# Fitting a nanobody to a uracil DNA glycosylase superfamily protein

How can a single binder satisfy greasy side chains, charged groups and a strand's backbone at once? That is the chemical problem posed by this site on a uracil DNA glycosylase superfamily protein from Sphingomonadales. Our binder is a nanobody, with three variable loops (CDR1 to CDR3) on a framework.

Target sequence: MAALPNLQIVVALGQVAHQSAVKVMGGRLPKATFAHGAEHRMPDGRILIDSYHPSRYNQNTGRIDDAMFEAVFARAVALRQMS

Starting nanobody: QVQLQESGGGLVQPGGSLRLSCAASGRIRSIYFSSWFRQAPGKEREFVAVADESDGRIFYADSVQGRFTVSRDDAKNTVYLQMNSLKPEDTAVYYCAILGEIGDDIYQLYWGQGTQVTVSS

Numbering is sequential along each chain, with no antibody scheme. Every structure and outcome here is computed, and no affinity has been measured.

## 1. Y32->P + L99->E

Problem: Were the binder to carry Y32->P + L99->E, how would it fare against the starting design?

Solution: Likely far worse. Y32 in CDR1 rests on target P54, and L99 in CDR3 grazes target V11. The variant cannot be placed reliably. A charge beside a nonpolar surface may be costly, as may proline's rigidity.

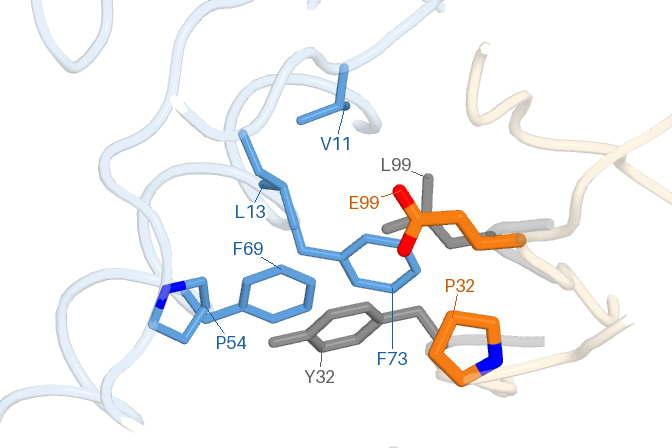
L99->E and Y32->P laid onto the earlier pose near target V11 and P54, with old side chains gray, new ones orange and target residues blue. In every panel, a dashed line is a polar contact in that particular model; only those that persist from model to model count as bonds in the text.

## 2. Y32->G + D55->T

Problem: Is Y32->G + D55->T predicted to bind better, worse or the same?

Solution: Better, so both replacements carry forward. Glycine gives up target P54, and position 55 in CDR2 has no lasting contact before or after. The pose shifts: binder F33 reaches target L13, F37 reaches target A74, and R45 gains a hydrogen bond to target Q81. Removing the ring may let the binder settle differently.

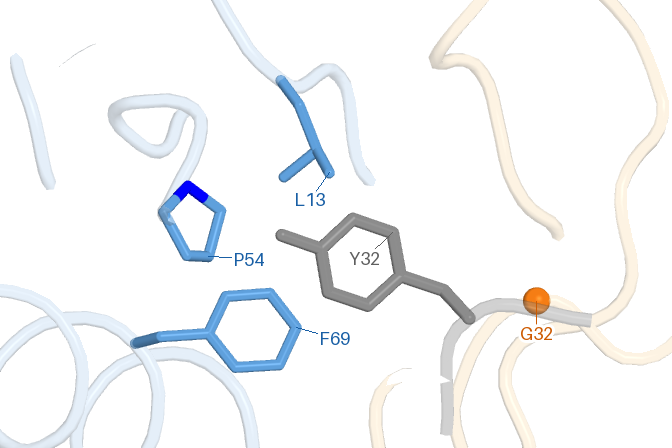
Y32->G with target L13, P54 and F69.

## 3. L99->I + D105->E

Problem: Our budget covers only predicted improvements. Does L99->I + D105->E qualify?

Solution: It doesn't; predicted binding drops sharply. L99 lies against target V11 and F73. D105 in CDR3 pairs backbones with target L13, hydrogen-bonds to H53 and forms a salt bridge with R56. No dependable pose emerges, so shape and reach may matter even when chemistry is conserved.

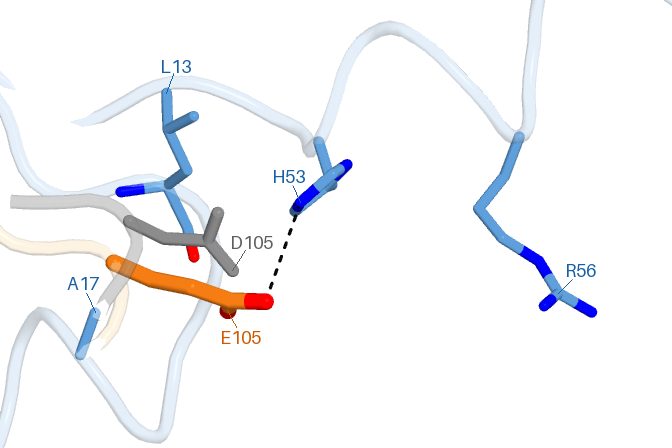
D105->E with target L13, H53 and R56.

## 4. S35->D + L99->P

Problem: How would a binder carrying S35->D + L99->P fare?

Solution: Likely far worse than the best design so far. Both S35 in CDR1 and L99 touch target F73, and the variant has no trustworthy pose. Aspartate plausibly pays to shed water beside that ring, while proline may distort CDR3.

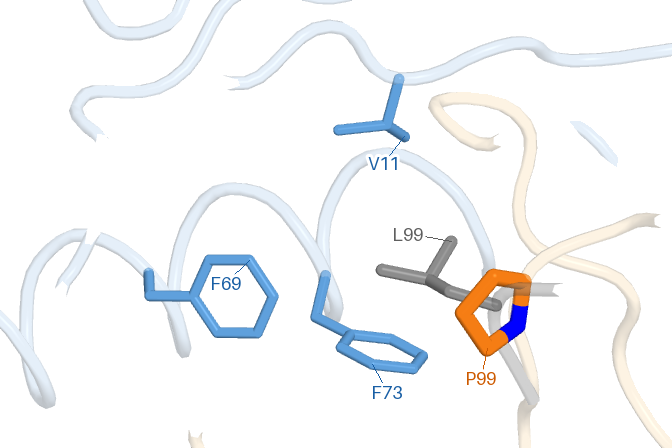
L99->P laid onto the earlier pose near target V11, F69 and F73.

## 5. V50->I + Q108->Y

Problem: Should we expect V50->I + Q108->Y to be better, worse or the same?

Solution: Much worse. In CDR2, V50 touches target F69 and F73, whereas isoleucine keeps only F73. In CDR3, Q108 brushes target Q8 and I9; tyrosine instead leans on V10, which binder I102 loses. The added bulk may displace neighbors.

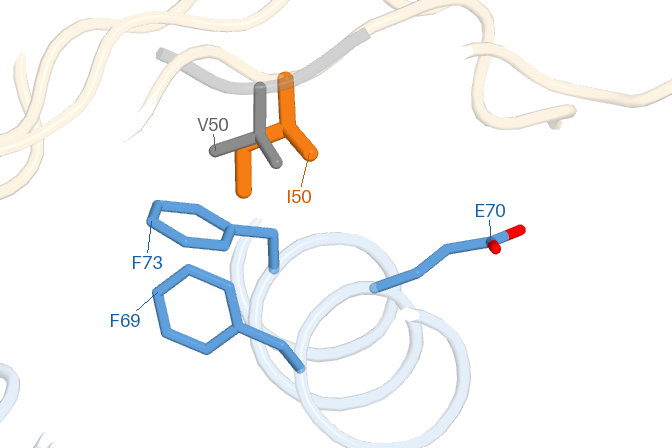
V50->I with target F69, E70 and F73.

## 6. F59->Y + L99->Q

Problem: Does F59->Y + L99->Q earn a place in the budget?

Solution: It doesn't; modelled binding falls steeply. F59 in CDR2 lies along target D66 and E70; tyrosine hydrogen-bonds to D66 but leaves E70. Glutamine at 99 keeps target F73 and loses V11, and the pose moves. The new bond apparently cannot offset the lost packing.

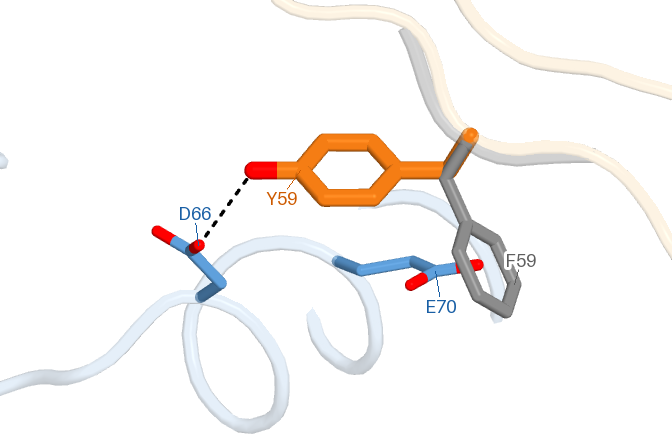
F59->Y near target D66 and E70, with the old binder laid onto the new pose.

## 7. I106->F + L109->T

Problem: Were CDR3 to carry I106->F + L109->T, how would the binder fare?

Solution: Likely far worse. Phenylalanine keeps I106's contacts with target A17, S20 and A21, adding V10 and A12. Threonine keeps L109's backbone pairing with target I9 and adds a hydrogen bond there, but abandons F73, A76 and V77. That lost nonpolar cover is a plausible cause, though the ring could also contribute.

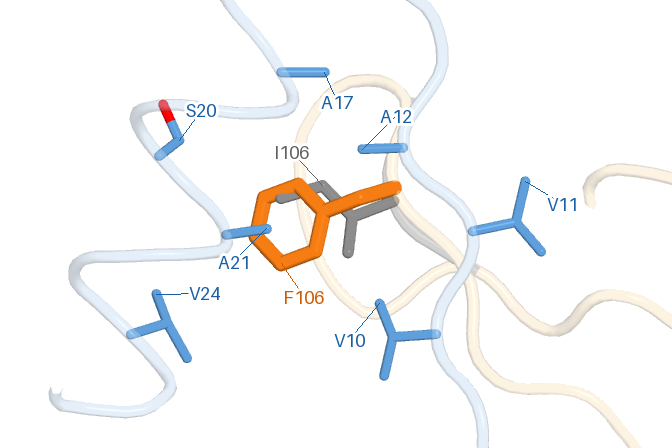
I106->F with target V10, A12, A17, S20 and A21.

## 8. F33->P + I106->T

Problem: Is F33->P + I106->T predicted to be better, worse or the same?

Solution: Worse by a wide margin. F33 in CDR1 spans target L13, P54 and F69, while proline touches F69 and F73. Threonine at 106 only skims the helix that isoleucine covers. Both smaller side chains probably leave nonpolar surface exposed.

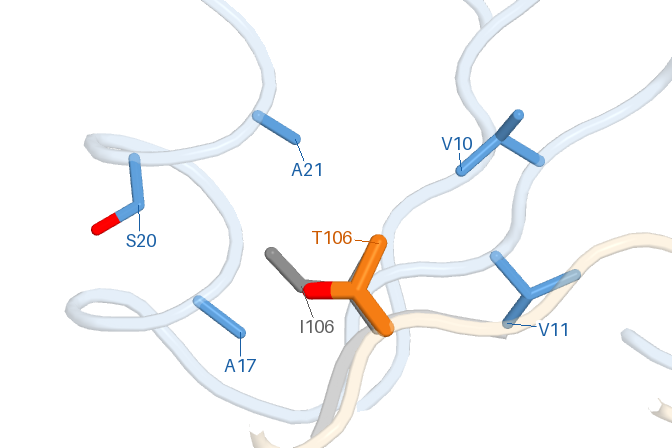
I106->T with target A17, S20 and A21.

## 9. I102->V + L109->P

Problem: Would we spend our budget on I102->V + L109->P?

Solution: No; expected binding goes far down. Shortening I102 in CDR3 loses target V10. Proline at 109 still touches target I9 but loses the backbone bond and the helix contacts, and the pose shifts. Proline has no amide hydrogen to donate, which could explain the broken pairing.

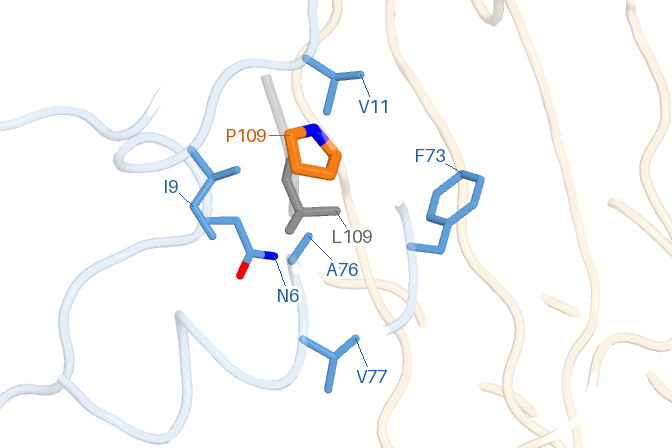
L109->P with target I9, F73, A76 and V77.

## 10. A97->I + Y107->R

Problem: How would a binder with A97->I + Y107->R in CDR3 fare?

Solution: Likely far worse. Isoleucine keeps alanine's contact with target F73 and adds V77. Arginine, like tyrosine, pairs backbones with target V11 and lies against L13. These contacts do not explain the drop.

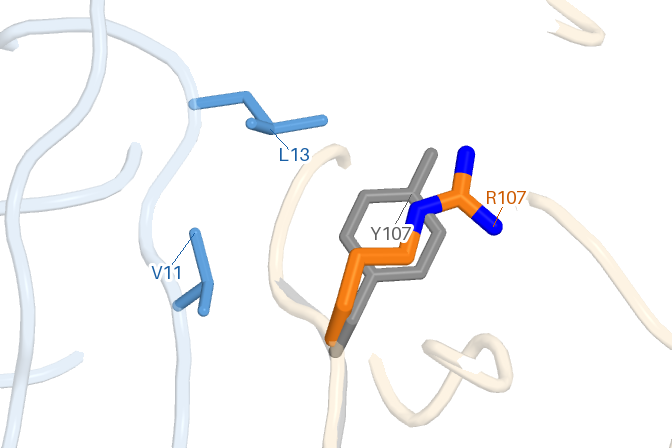
Y107->R with target V11 and L13.

## 11. F33->A + I106->Q

Problem: Does F33->A + I106->Q come out better, worse or the same?

Solution: Much worse, by prediction. Alanine at 33 loses target L13 and P54, touching F69 and F73. Glutamine at 106 hydrogen-bonds to target S20 and the A17 backbone but leaves A21. Such bonds may gain little, since water can supply them too.

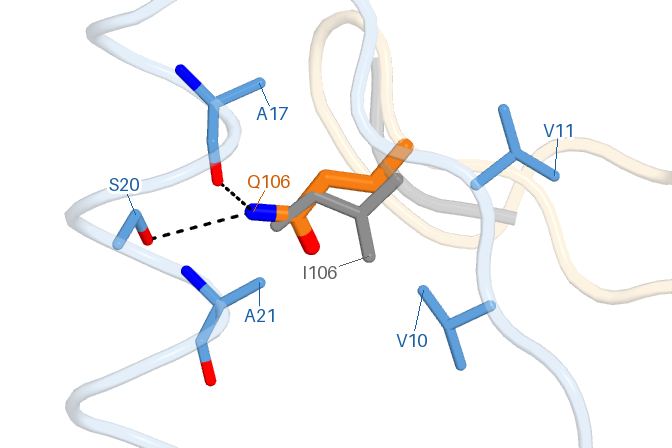
I106->Q with target A17, S20 and A21.

## 12. V50->E + L109->N

Problem: Does V50->E + L109->N qualify for the budget?

Solution: It doesn't; predicted binding falls a long way. V50 and L109 both touch target F73, and the variant finds no reliable placement. A charge and an amide presumably suit this oily patch poorly.

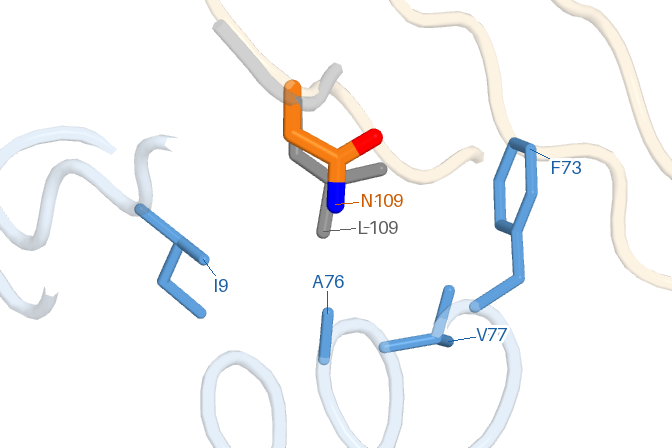
L109->N laid onto the earlier pose near target I9, F73, A76 and V77.

## 13. S34->W + L99->Y

Problem: Were the binder to carry S34->W + L99->Y, how would it fare?

Solution: Likely far worse. S34 in CDR1 just grazes target F73, while L99 fits against V11 and F73. With the large rings in place the pose is uncertain, perhaps because they lack room.

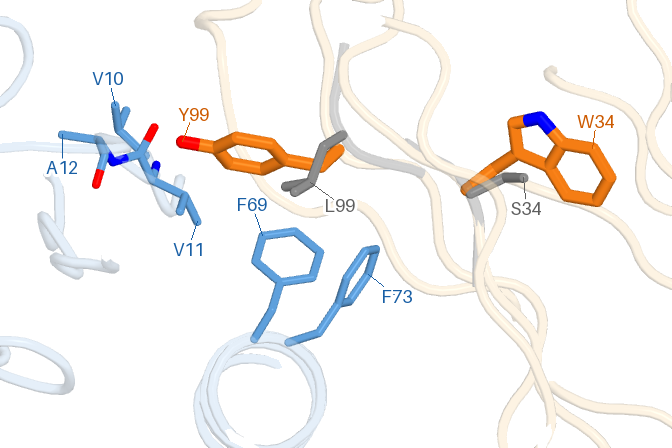
L99->Y and S34->W laid onto the earlier pose near target V11, F69 and F73.

## 14. S35->G + S54->Y

Problem: Is S35->G + S54->Y expected to bind better, worse or the same?

Solution: Better, and both join the best design so far. Glycine eases away from target F73, and binder position 54 in CDR2 has no lasting contact either way. Binder V50 gains target E70, and L109 gains target R80. Clearing space may improve the fit, but neither replacement is tested alone.

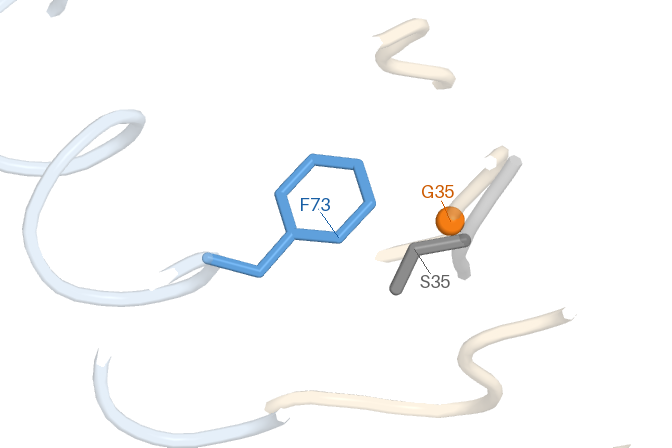
S35->G with target F73.

## 15. G32->K + Y107->T

Problem: Is G32->K + Y107->T worth our budget?

Solution: No; predicted binding goes down. Lysine, like glycine, finds no steady partner. Threonine keeps the backbone pairing with target V11 and adds a hydrogen bond, but gives up tyrosine's contact with L13. Binder V50 also loses target F69 and E70, so reduced packing may be responsible.

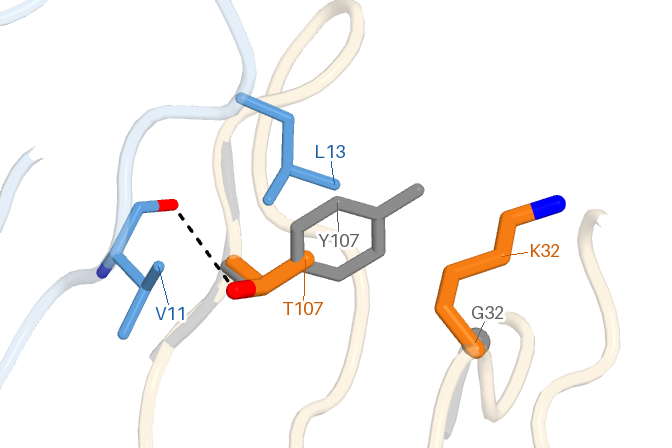
Y107->T and G32->K with target V11 and L13.

## 16. L99->V + L109->K

Problem: How would the binder fare with L99->V + L109->K?

Solution: Likely far worse, with no dependable pose. The two leucines cover the target's nonpolar surface between strand and helix. Valine has less reach, and lysine would bring a positive charge near target R80; either could hurt.

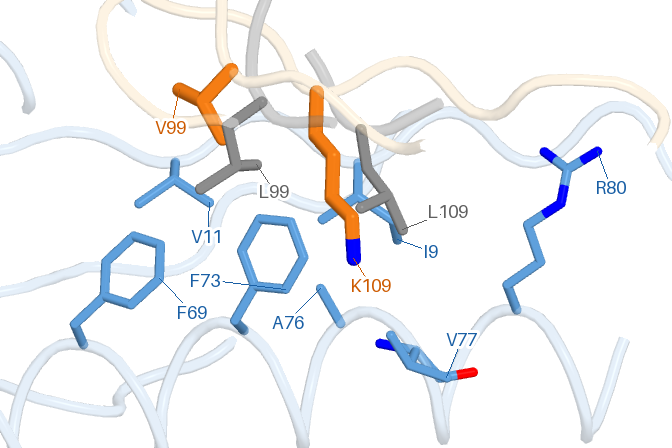
L109->K and L99->V with target I9, V11, F73 and R80.

## 17. D52->N + A97->G

Problem: Is D52->N + A97->G predicted to be better, worse or the same?

Solution: Better, so both are kept. D52 in CDR2 has no stable partner, whereas asparagine hydrogen-bonds to the backbone of target P54, plausibly through its amide donor. Glycine at 97 withdraws from target F73, which binder F33 now reaches. Either replacement could be responsible.

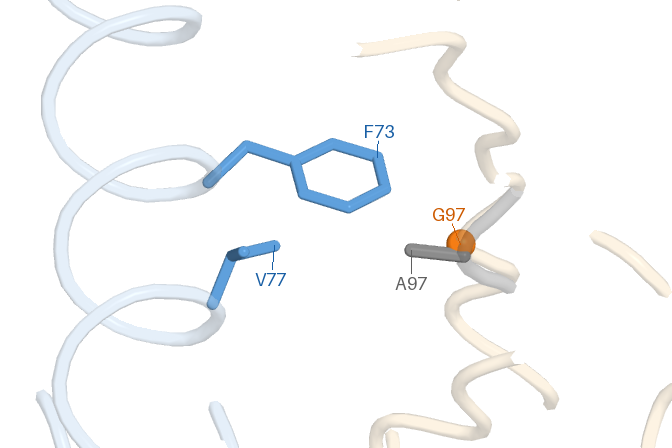
A97->G with target F73 and V77.

## 18. T55->F + I98->M

Problem: Does T55->F + I98->M make the budget?

Solution: It doesn't; modelled binding declines. Phenylalanine trades T55's packing and backbone hydrogen bond with target R56 for contacts with P54, Q59, D65, D66 and F69. Position 98 in CDR3 only brushes target F73 either way. Binder F33 loses target L13 and P54, suggesting that the new ring competes with it.

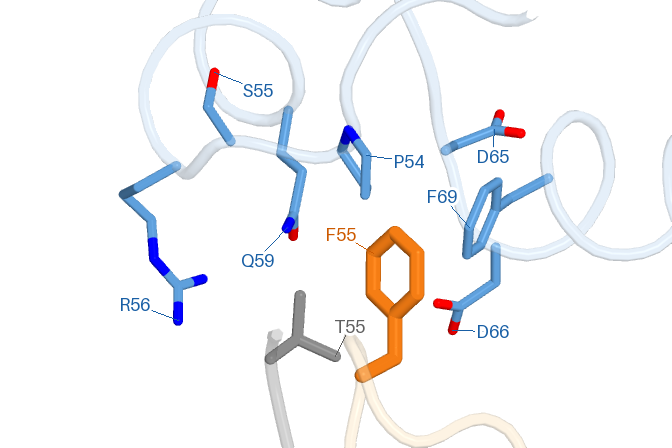
T55->F with target P54, R56, Q59, D66 and F69.

## 19. G97->F + L109->F

Problem: Were the binder to carry G97->F + L109->F, how would it fare?

Solution: Likely far worse. The ring at 97 makes no lasting target contact, where glycine grazes F73. The ring at 109 keeps the pairing with target I9 but exchanges V77 and R80 for V11 and F73. Framework contacts with target A74 and A78 disappear, perhaps through crowding.

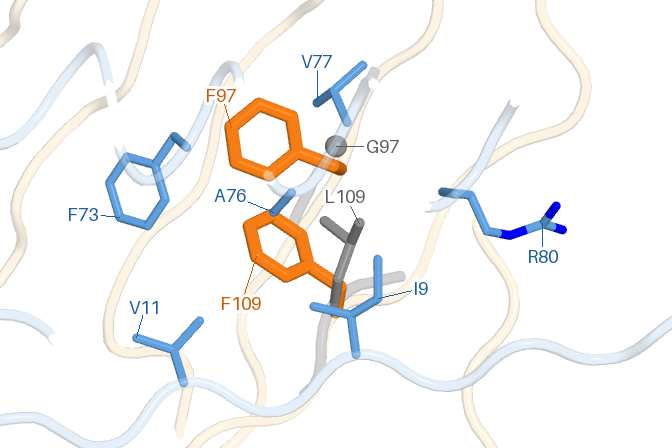
L109->F and G97->F with target I9, V11, F73, V77 and R80.

## What this target wants

The best design comes from step 17 and carries Y32->G + S35->G + D52->N + S54->Y + D55->T + A97->G. It is predicted to bind far better than the start, with a confidently modelled interface.

Final nanobody: QVQLQESGGGLVQPGGSLRLSCAASGRIRSIGFSGWFRQAPGKEREFVAVANEYTGRIFYADSVQGRFTVSRDDAKNTVYLQMNSLKPEDTAVYYCGILGEIGDDIYQLYWGQGTQVTVSS

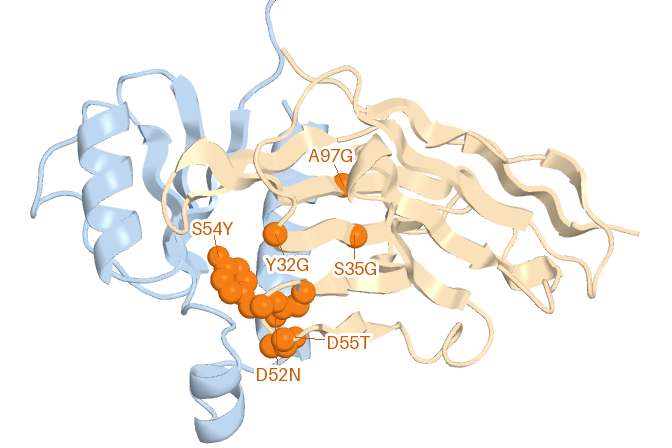
The final complex, with the target pale blue, the binder pale orange and side chains that differ from the start as orange spheres.

The predictions favor a CDR3 that runs along the target's strand, with binder D105, Y107 and L109 pairing backbones with target L13, V11 and I9. They favor leucine at 99 and 109 and isoleucine at 106, where every alternative tried fares far worse, though always alongside another replacement.

Binder F33, F37, V50 and L99 supply nonpolar cover for target F73, and W111 extends along the same helix. Polar partners complete the interface: binder N52 with the target P54 backbone, D105 with target H53, R57 with target D66 and R45 with target Q81.

The favored design has glycine at 32, 35 and 97, which may leave room for a closer fit. The predictions argue against charge or extra bulk near target F73, proline at 99 or 109, and giving up nonpolar packing for an added hydrogen bond.